# Designing a minibinder for a Thermoprotei DNA-binding protein

The target is a DNA-binding protein from Thermoprotei.

Target sequence: MRVQRSTSSSSKALYISRVEVRVMEATVTGVKRYDYARITCIQLKSDDVEVELELPIRILDEVGWMPVKGDRVDMEFKDSREDLTGWDIVLSGKLLRVEEEKVTYSFGGLLCTLKGSQLEPSRHLYLYLGVKRKGGS

Starting binder: QKPIIYGDPNNPGSQPEETKKVWGAIREAVKKANVSPEDRKILLEYFDKAEKYLASGDRERFEEEILPSERFKRLIKKYLGEEALKFLGIN

The predicted pose of the binder on its target:
Amino acid sequence: MRVQRSTSSSSKALYISRVEVRVMEATVTGVKRYDYARITCIQLKSDDVEVELELPIRILDEVGWMPVKGDRVDMEFKDSREDLTGWDIVLSGKLLRVEEEKVTYSFGGLLCTLKGSQLEPSRHLYLYLGVKRKGGS
Amino acid sequence: QKPIIYGDPNNPGSQPEETKKVWGAIREAVKKANVSPEDRKILLEYFDKAEKYLASGDRERFEEEILPSERFKRLIKKYLGEEALKFLGIN
């Protein structure tokens, strides 16, 4: 439940709660291929968090996923290797950079960038990202 | 079905291993081909920049300096053929 009220200066913290970005359901909003790098960058959005996720074209082909706008995707940022079953793709990597409204992870040379206000980055330097396409065939 | 697992948290980079192998293989082909000394120097300088930008994930600089270079593409076509450009994923 979100509480709203009139604000004056210095009130931003009263209306903004830290959003733990560990689990999200997102929708693909854009796709761009970089053939020279053999990756596809998938743009995703969930509530007020935007994600840019780079995946190798080979891996997308292997799981049979050709991303298009409107595709639904489940994502989970995990601290451990336990419970990897049920995901289509699991990326292993680390927290690379934290900026005011942007968190960047690197998964074996693939960048995953989250943009939004008051993001809570992973507390561990090393992490995993599970990705599962909803309704794939 | 088991997930496809990718990445190495102990050796982070900013490009897939396949991409590194592709660009490295064409660089080695340039070194082995009968390329004039002047053209070889130019080509290897392009590979140095391209591999640097790919390793750092610098899409912007790659697309500004490498991808539009007609000189680079012409030299690759001249010595290695058009299939090498397709292999690199550039036009």

None of these binders has been made or tested, so every structure and binding effect is a prediction.

## The loop after the binder's first strand

The first candidate changes G to F at position 13 and Q to F at position 15. Both original backbones hydrogen-bond to target G109, and the glycine also to target S106. What is the predicted consequence for binding?

Decline. The rings reach target L96, Y36 and A37, but probably fail to repay the lost hydrogen bonds. The starting binder remains the template, the best design so far.

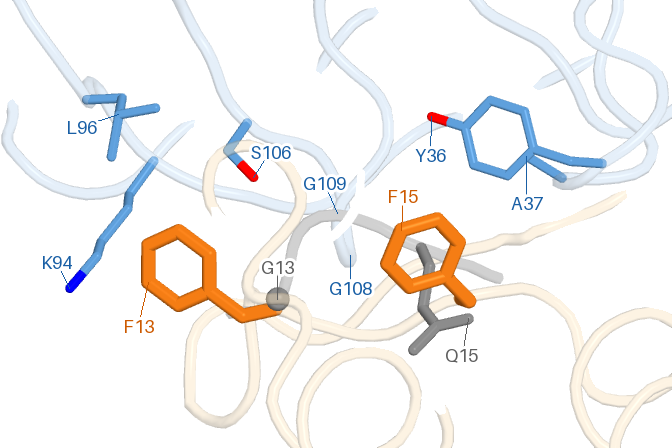
G to F at position 13 and Q to F at position 15 (old gray, new orange), with target Y36, A37, L96 and G109 (blue). In every panel, a dashed line is a polar contact in that particular model; the text goes by what most predictions agree on, which may be fewer bonds.

Does Q to F at position 15 improve predicted binding when paired with V to A at position 22, where the first helix rests on target R38?

Yes, and this becomes the template. Binder F15 trades its backbone bond for contact with target Y36 and A37, while binder A22 only grazes target R38. Aromatic packing may help, but neither replacement is tried alone.

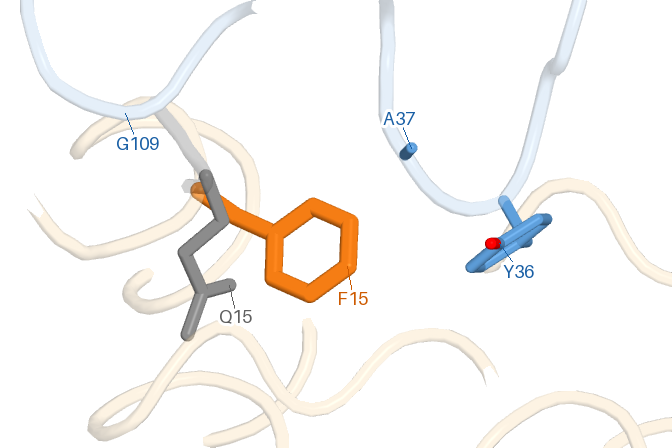
Q to F at position 15, with target Y36, A37 and G109.

## The later helices and the loops

Consider F to W at position 62, where the third helix lies against target Y36. Does it raise, lower or preserve predicted binding?

It lowers it sharply. Tryptophan keeps that contact, but binder F15 leaves target A37 and binder P16 leaves target P56. The larger ring may displace the loop.

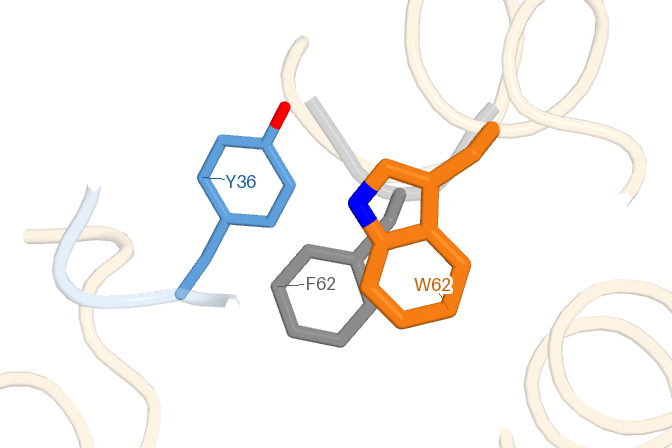
F to W at position 62, with target Y36.

What is the expected consequence of combining F to W at position 62 with L to Y at position 67, where leucine also touches target Y36?

A steep decline. Both new rings meet target Y36, while binder F15 and E63 lose their packing against it, which suggests crowding.

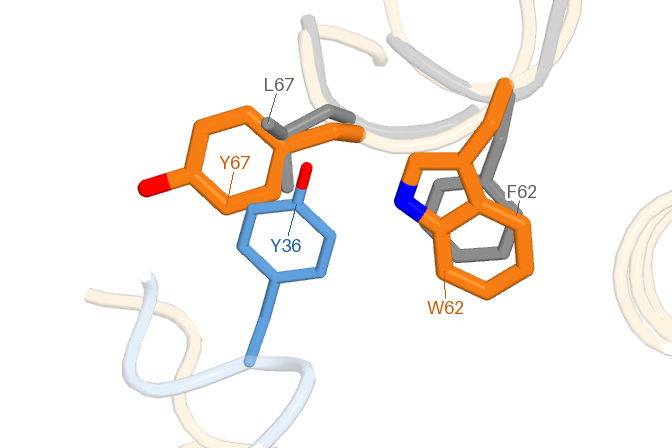
F to W at position 62 and L to Y at position 67, with target Y36 and the old binder superimposed.

In the template's loop, G13 brushes target G109, and S14 brushes target G108 and G109. Do G to Y at position 13 and S to A at position 14 improve modelled binding?

No, it is about the same, so the template stands. The tyrosine reaches target L96, but binder P12 loses a backbone bond to target G109. Gains and losses may cancel.

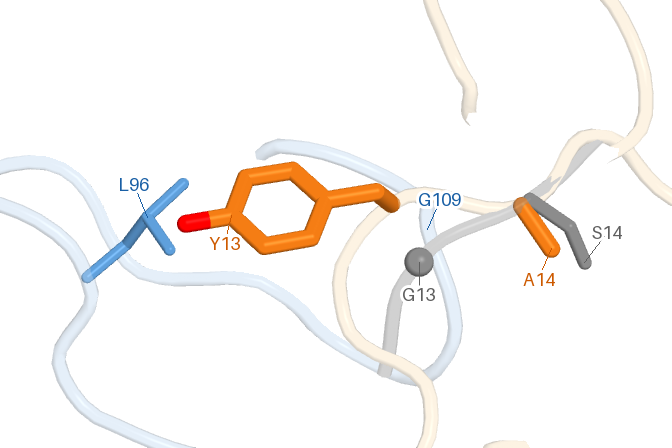
G to Y at position 13 and S to A at position 14, with target L96 and G109.

Binder P3 nestles against target L84, W87, I89 and V90, and the backbone of binder F87, in the fifth helix, bonds to target R38. Do P to L at position 3 and F to E at position 87 raise, lower or preserve predicted binding?

They lower it greatly. Glutamate adds a salt bridge to target R38, but leucine misses target I89. Either that poorer fit or the loss of the phenylalanine ring could be responsible.

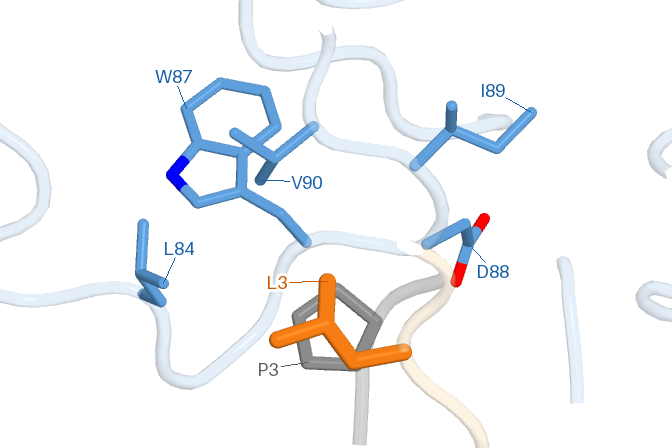
P to L at position 3, with target L84, W87, I89 and V90.

What is the computed consequence of S to A at position 14 alone, where serine skims target G108 and G109?

Decline. Alanine finds target L111, but binder P12, P16 and E18 each lose a contact, so the loop may settle less favorably.

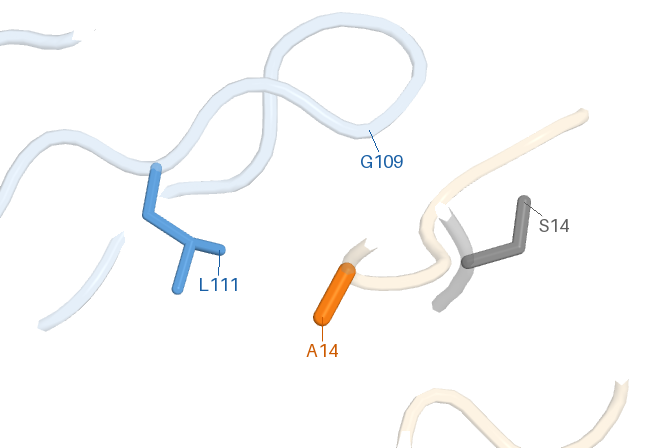
S to A at position 14, with target G109 and L111 and the old binder superimposed.

## The first helix and first strand

Binder E18, in the first helix, leans on target R38 and R58 and forms a salt bridge with the latter. Does E to W at position 18 improve predicted binding?

Yes, and it joins the template. Tryptophan lies against target P56 and hydrogen-bonds to the backbone of target A37, while binder Y6, D8 and G13 gain hydrogen bonds. A ring that both covers nonpolar surface and donates a hydrogen bond seems worth more here than the salt bridge.

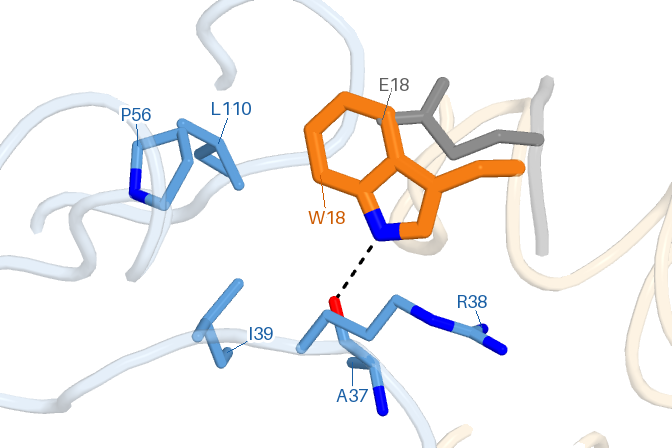
E to W at position 18, with target A37, R38 and P56 and the old binder superimposed.

Binder I4, on the strand, sits against target I59, E62 and V63, and binder P9, just beyond it, against target G93 and Y126. Do I to Y at position 4 and P to L at position 9 raise, lower or preserve expected binding?

They lower it markedly. Tyrosine misses target V63, and although leucine keeps proline's partners, binder D8 loses its backbone bond to target S92. Extra bulk or a looser loop may strain the strand pairing.

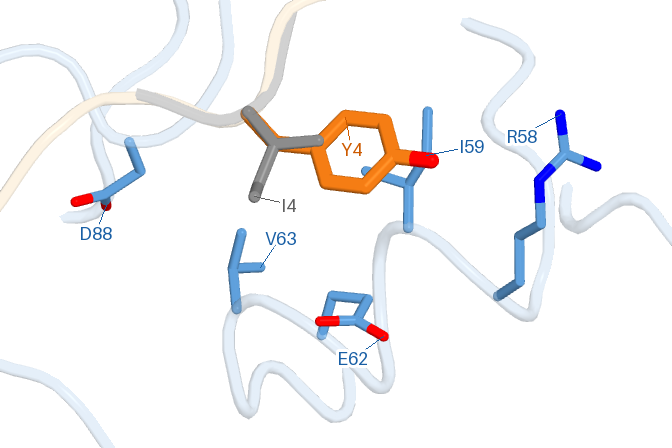
I to Y at position 4, with target I59, E62 and V63.

What is the predicted consequence of I to K at position 4, in that same patch, with G to L at position 13, whose backbone bonds to target S106?

Decline. Leucine keeps that bond, though binder P12 loses its own. Lysine forms a salt bridge with target E62 but gives up target I59, suggesting that the patch prefers a nonpolar side chain.

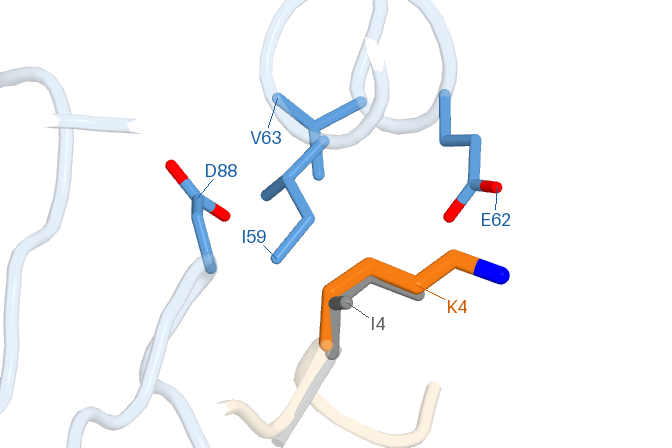
I to K at position 4, with target I59, E62 and V63.

## Contacts around the target's loops

Binder P12 touches target K94 and bonds to target S106, while binder P16 rests on target A37 and L110. Do P to Y at position 12 and P to E at position 16 improve predicted binding?

No, they bring a severe regression. This candidate cannot be placed reliably on the target, so its contacts are unknown. The prolines may hold the loop in shape.

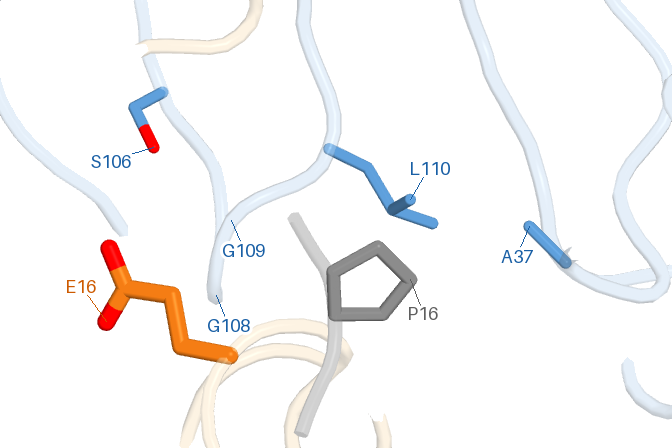
P to E at position 16, with target A37, G109 and L110.

Consider F to R at position 62 and E to M at position 63. Both original residues press on target Y36, and the glutamate also hydrogen-bonds to it. Does modelled binding rise, fall or hold?

It falls steeply, and no dependable bound arrangement emerges. Taking both an aromatic neighbor and a polar partner from that tyrosine is a plausible cause.

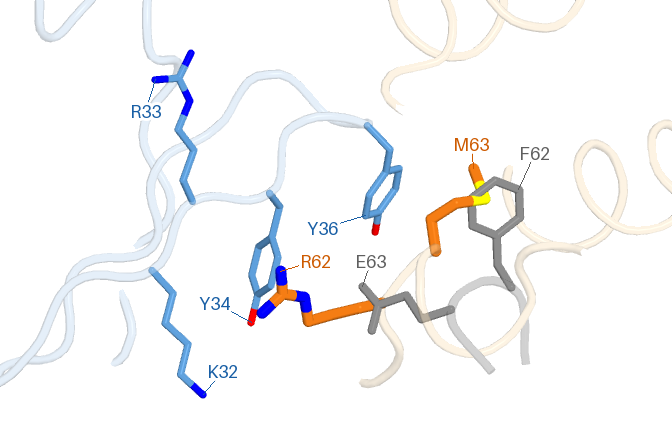
F to R at position 62 and E to M at position 63, overlaid on the earlier pose, with target Y34 and Y36.

What is the expected consequence of F to W at position 15 and L to G at position 67, two more sites touching target Y36?

Decline. Tryptophan only grazes target G108 and G109, and glycine makes no lasting contact. Lost packing on target Y36 probably matters, and glycine may also loosen the helix.

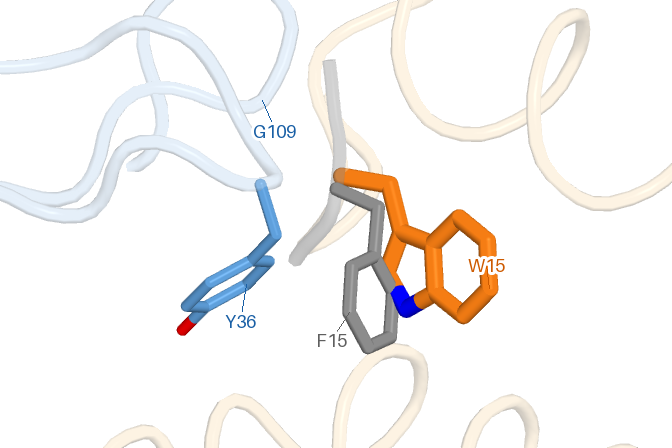
F to W at position 15, with target Y36 and G109.

Binder E17, in the first helix, skims target G108, and binder I90, in the tail, skims target Y36. Do E to D at position 17 and I to E at position 90 improve computed binding?

No, they weaken it. Neither new residue stays in contact, and binder F87 loses its backbone bond to target R38, perhaps because the tail shifts.

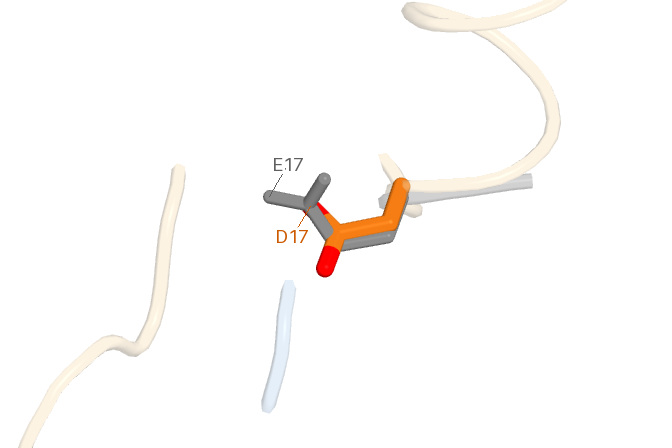
E to D at position 17, with no target residue near enough to draw.

Consider N to Y at position 11, a loop site lightly touching target S106, G108 and G109. Does it raise, lower or preserve predicted binding?

It roughly preserves it, and is not kept. Tyrosine settles on the two glycines, a gain possibly offset by binder P12 losing target K94 and S106.

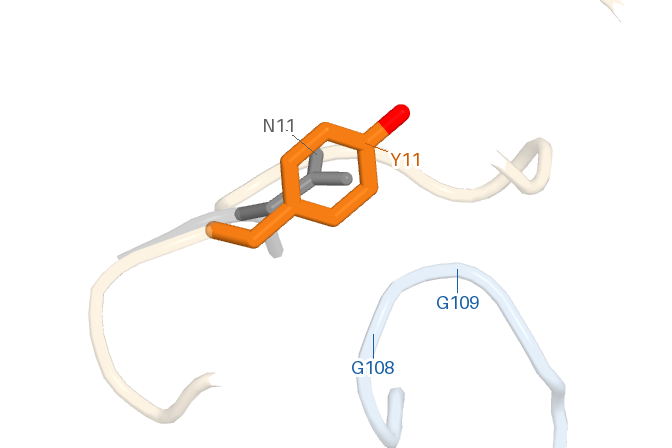
N to Y at position 11, with target G108 and G109.

What is the modelled consequence of G to T at position 13, where the backbone bonds to target S106?

Essentially none, and the template stands. The bond survives, presumably because it needs no particular side chain.

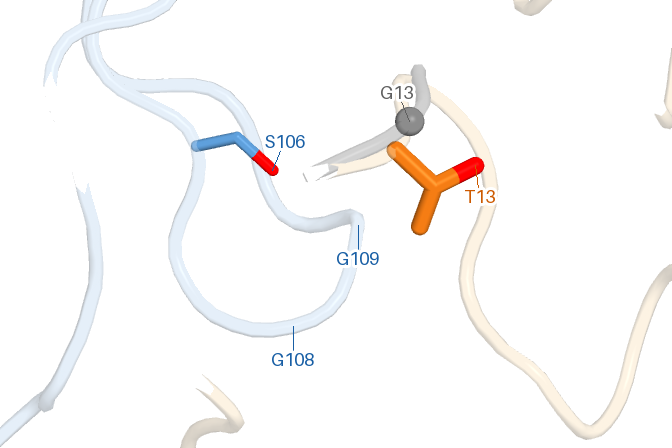
G to T at position 13, with target S106, G108 and G109.

Binder I5, on the strand, brushes target R81 and V90, and binder L67 rests on target Y36. Do I to E at position 5 and L to V at position 67 improve predicted binding?

Yes, and both enter the template. Glutamate forms a salt bridge with target R81, while valine still meets target Y36. The charge pair is a plausible reason, though neither replacement is isolated.

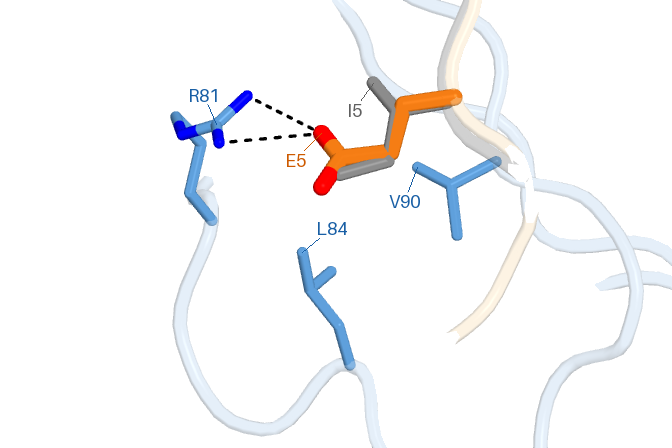
I to E at position 5, with target R81, L84 and V90.

## The whole interface

The best design carries I to E at position 5, Q to F at position 15, E to W at position 18, V to A at position 22 and L to V at position 67. It is predicted to bind far better than the starting binder, through a confidently modelled interface.

Final binder: QKPIEYGDPNNPGSFPEWTKKAWGAIREAVKKANVSPEDRKILLEYFDKAEKYLASGDRERFEEEIVPSERFKRLIKKYLGEEALKFLGIN

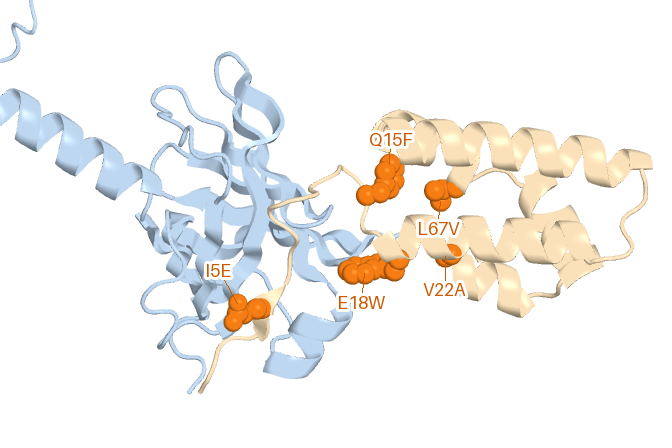
The final complex, with the target pale blue, the binder pale orange and replaced side chains as orange spheres.

What does this target want from a binder?

The predictions favor a strand that pairs with the backbone of target D88, V90 and S92, with binder P3, I4 and Y6 covering nonpolar surface and an acid at position 5 facing target R81. They favor tryptophan at position 18 against target P56 and A37. Target Y36 is best surrounded by phenylalanines at binder positions 15 and 62, a hydrogen-bonding glutamate at 63 and an aliphatic side chain at 67.

The predictions argue against tryptophan at position 62 and against alanine alone at 14. Less certainly, since these replacements come in pairs, they discourage bulk or charge at position 4, stripping contacts from target Y36, and replacing the binder's prolines at 3, 9, 12 and 16.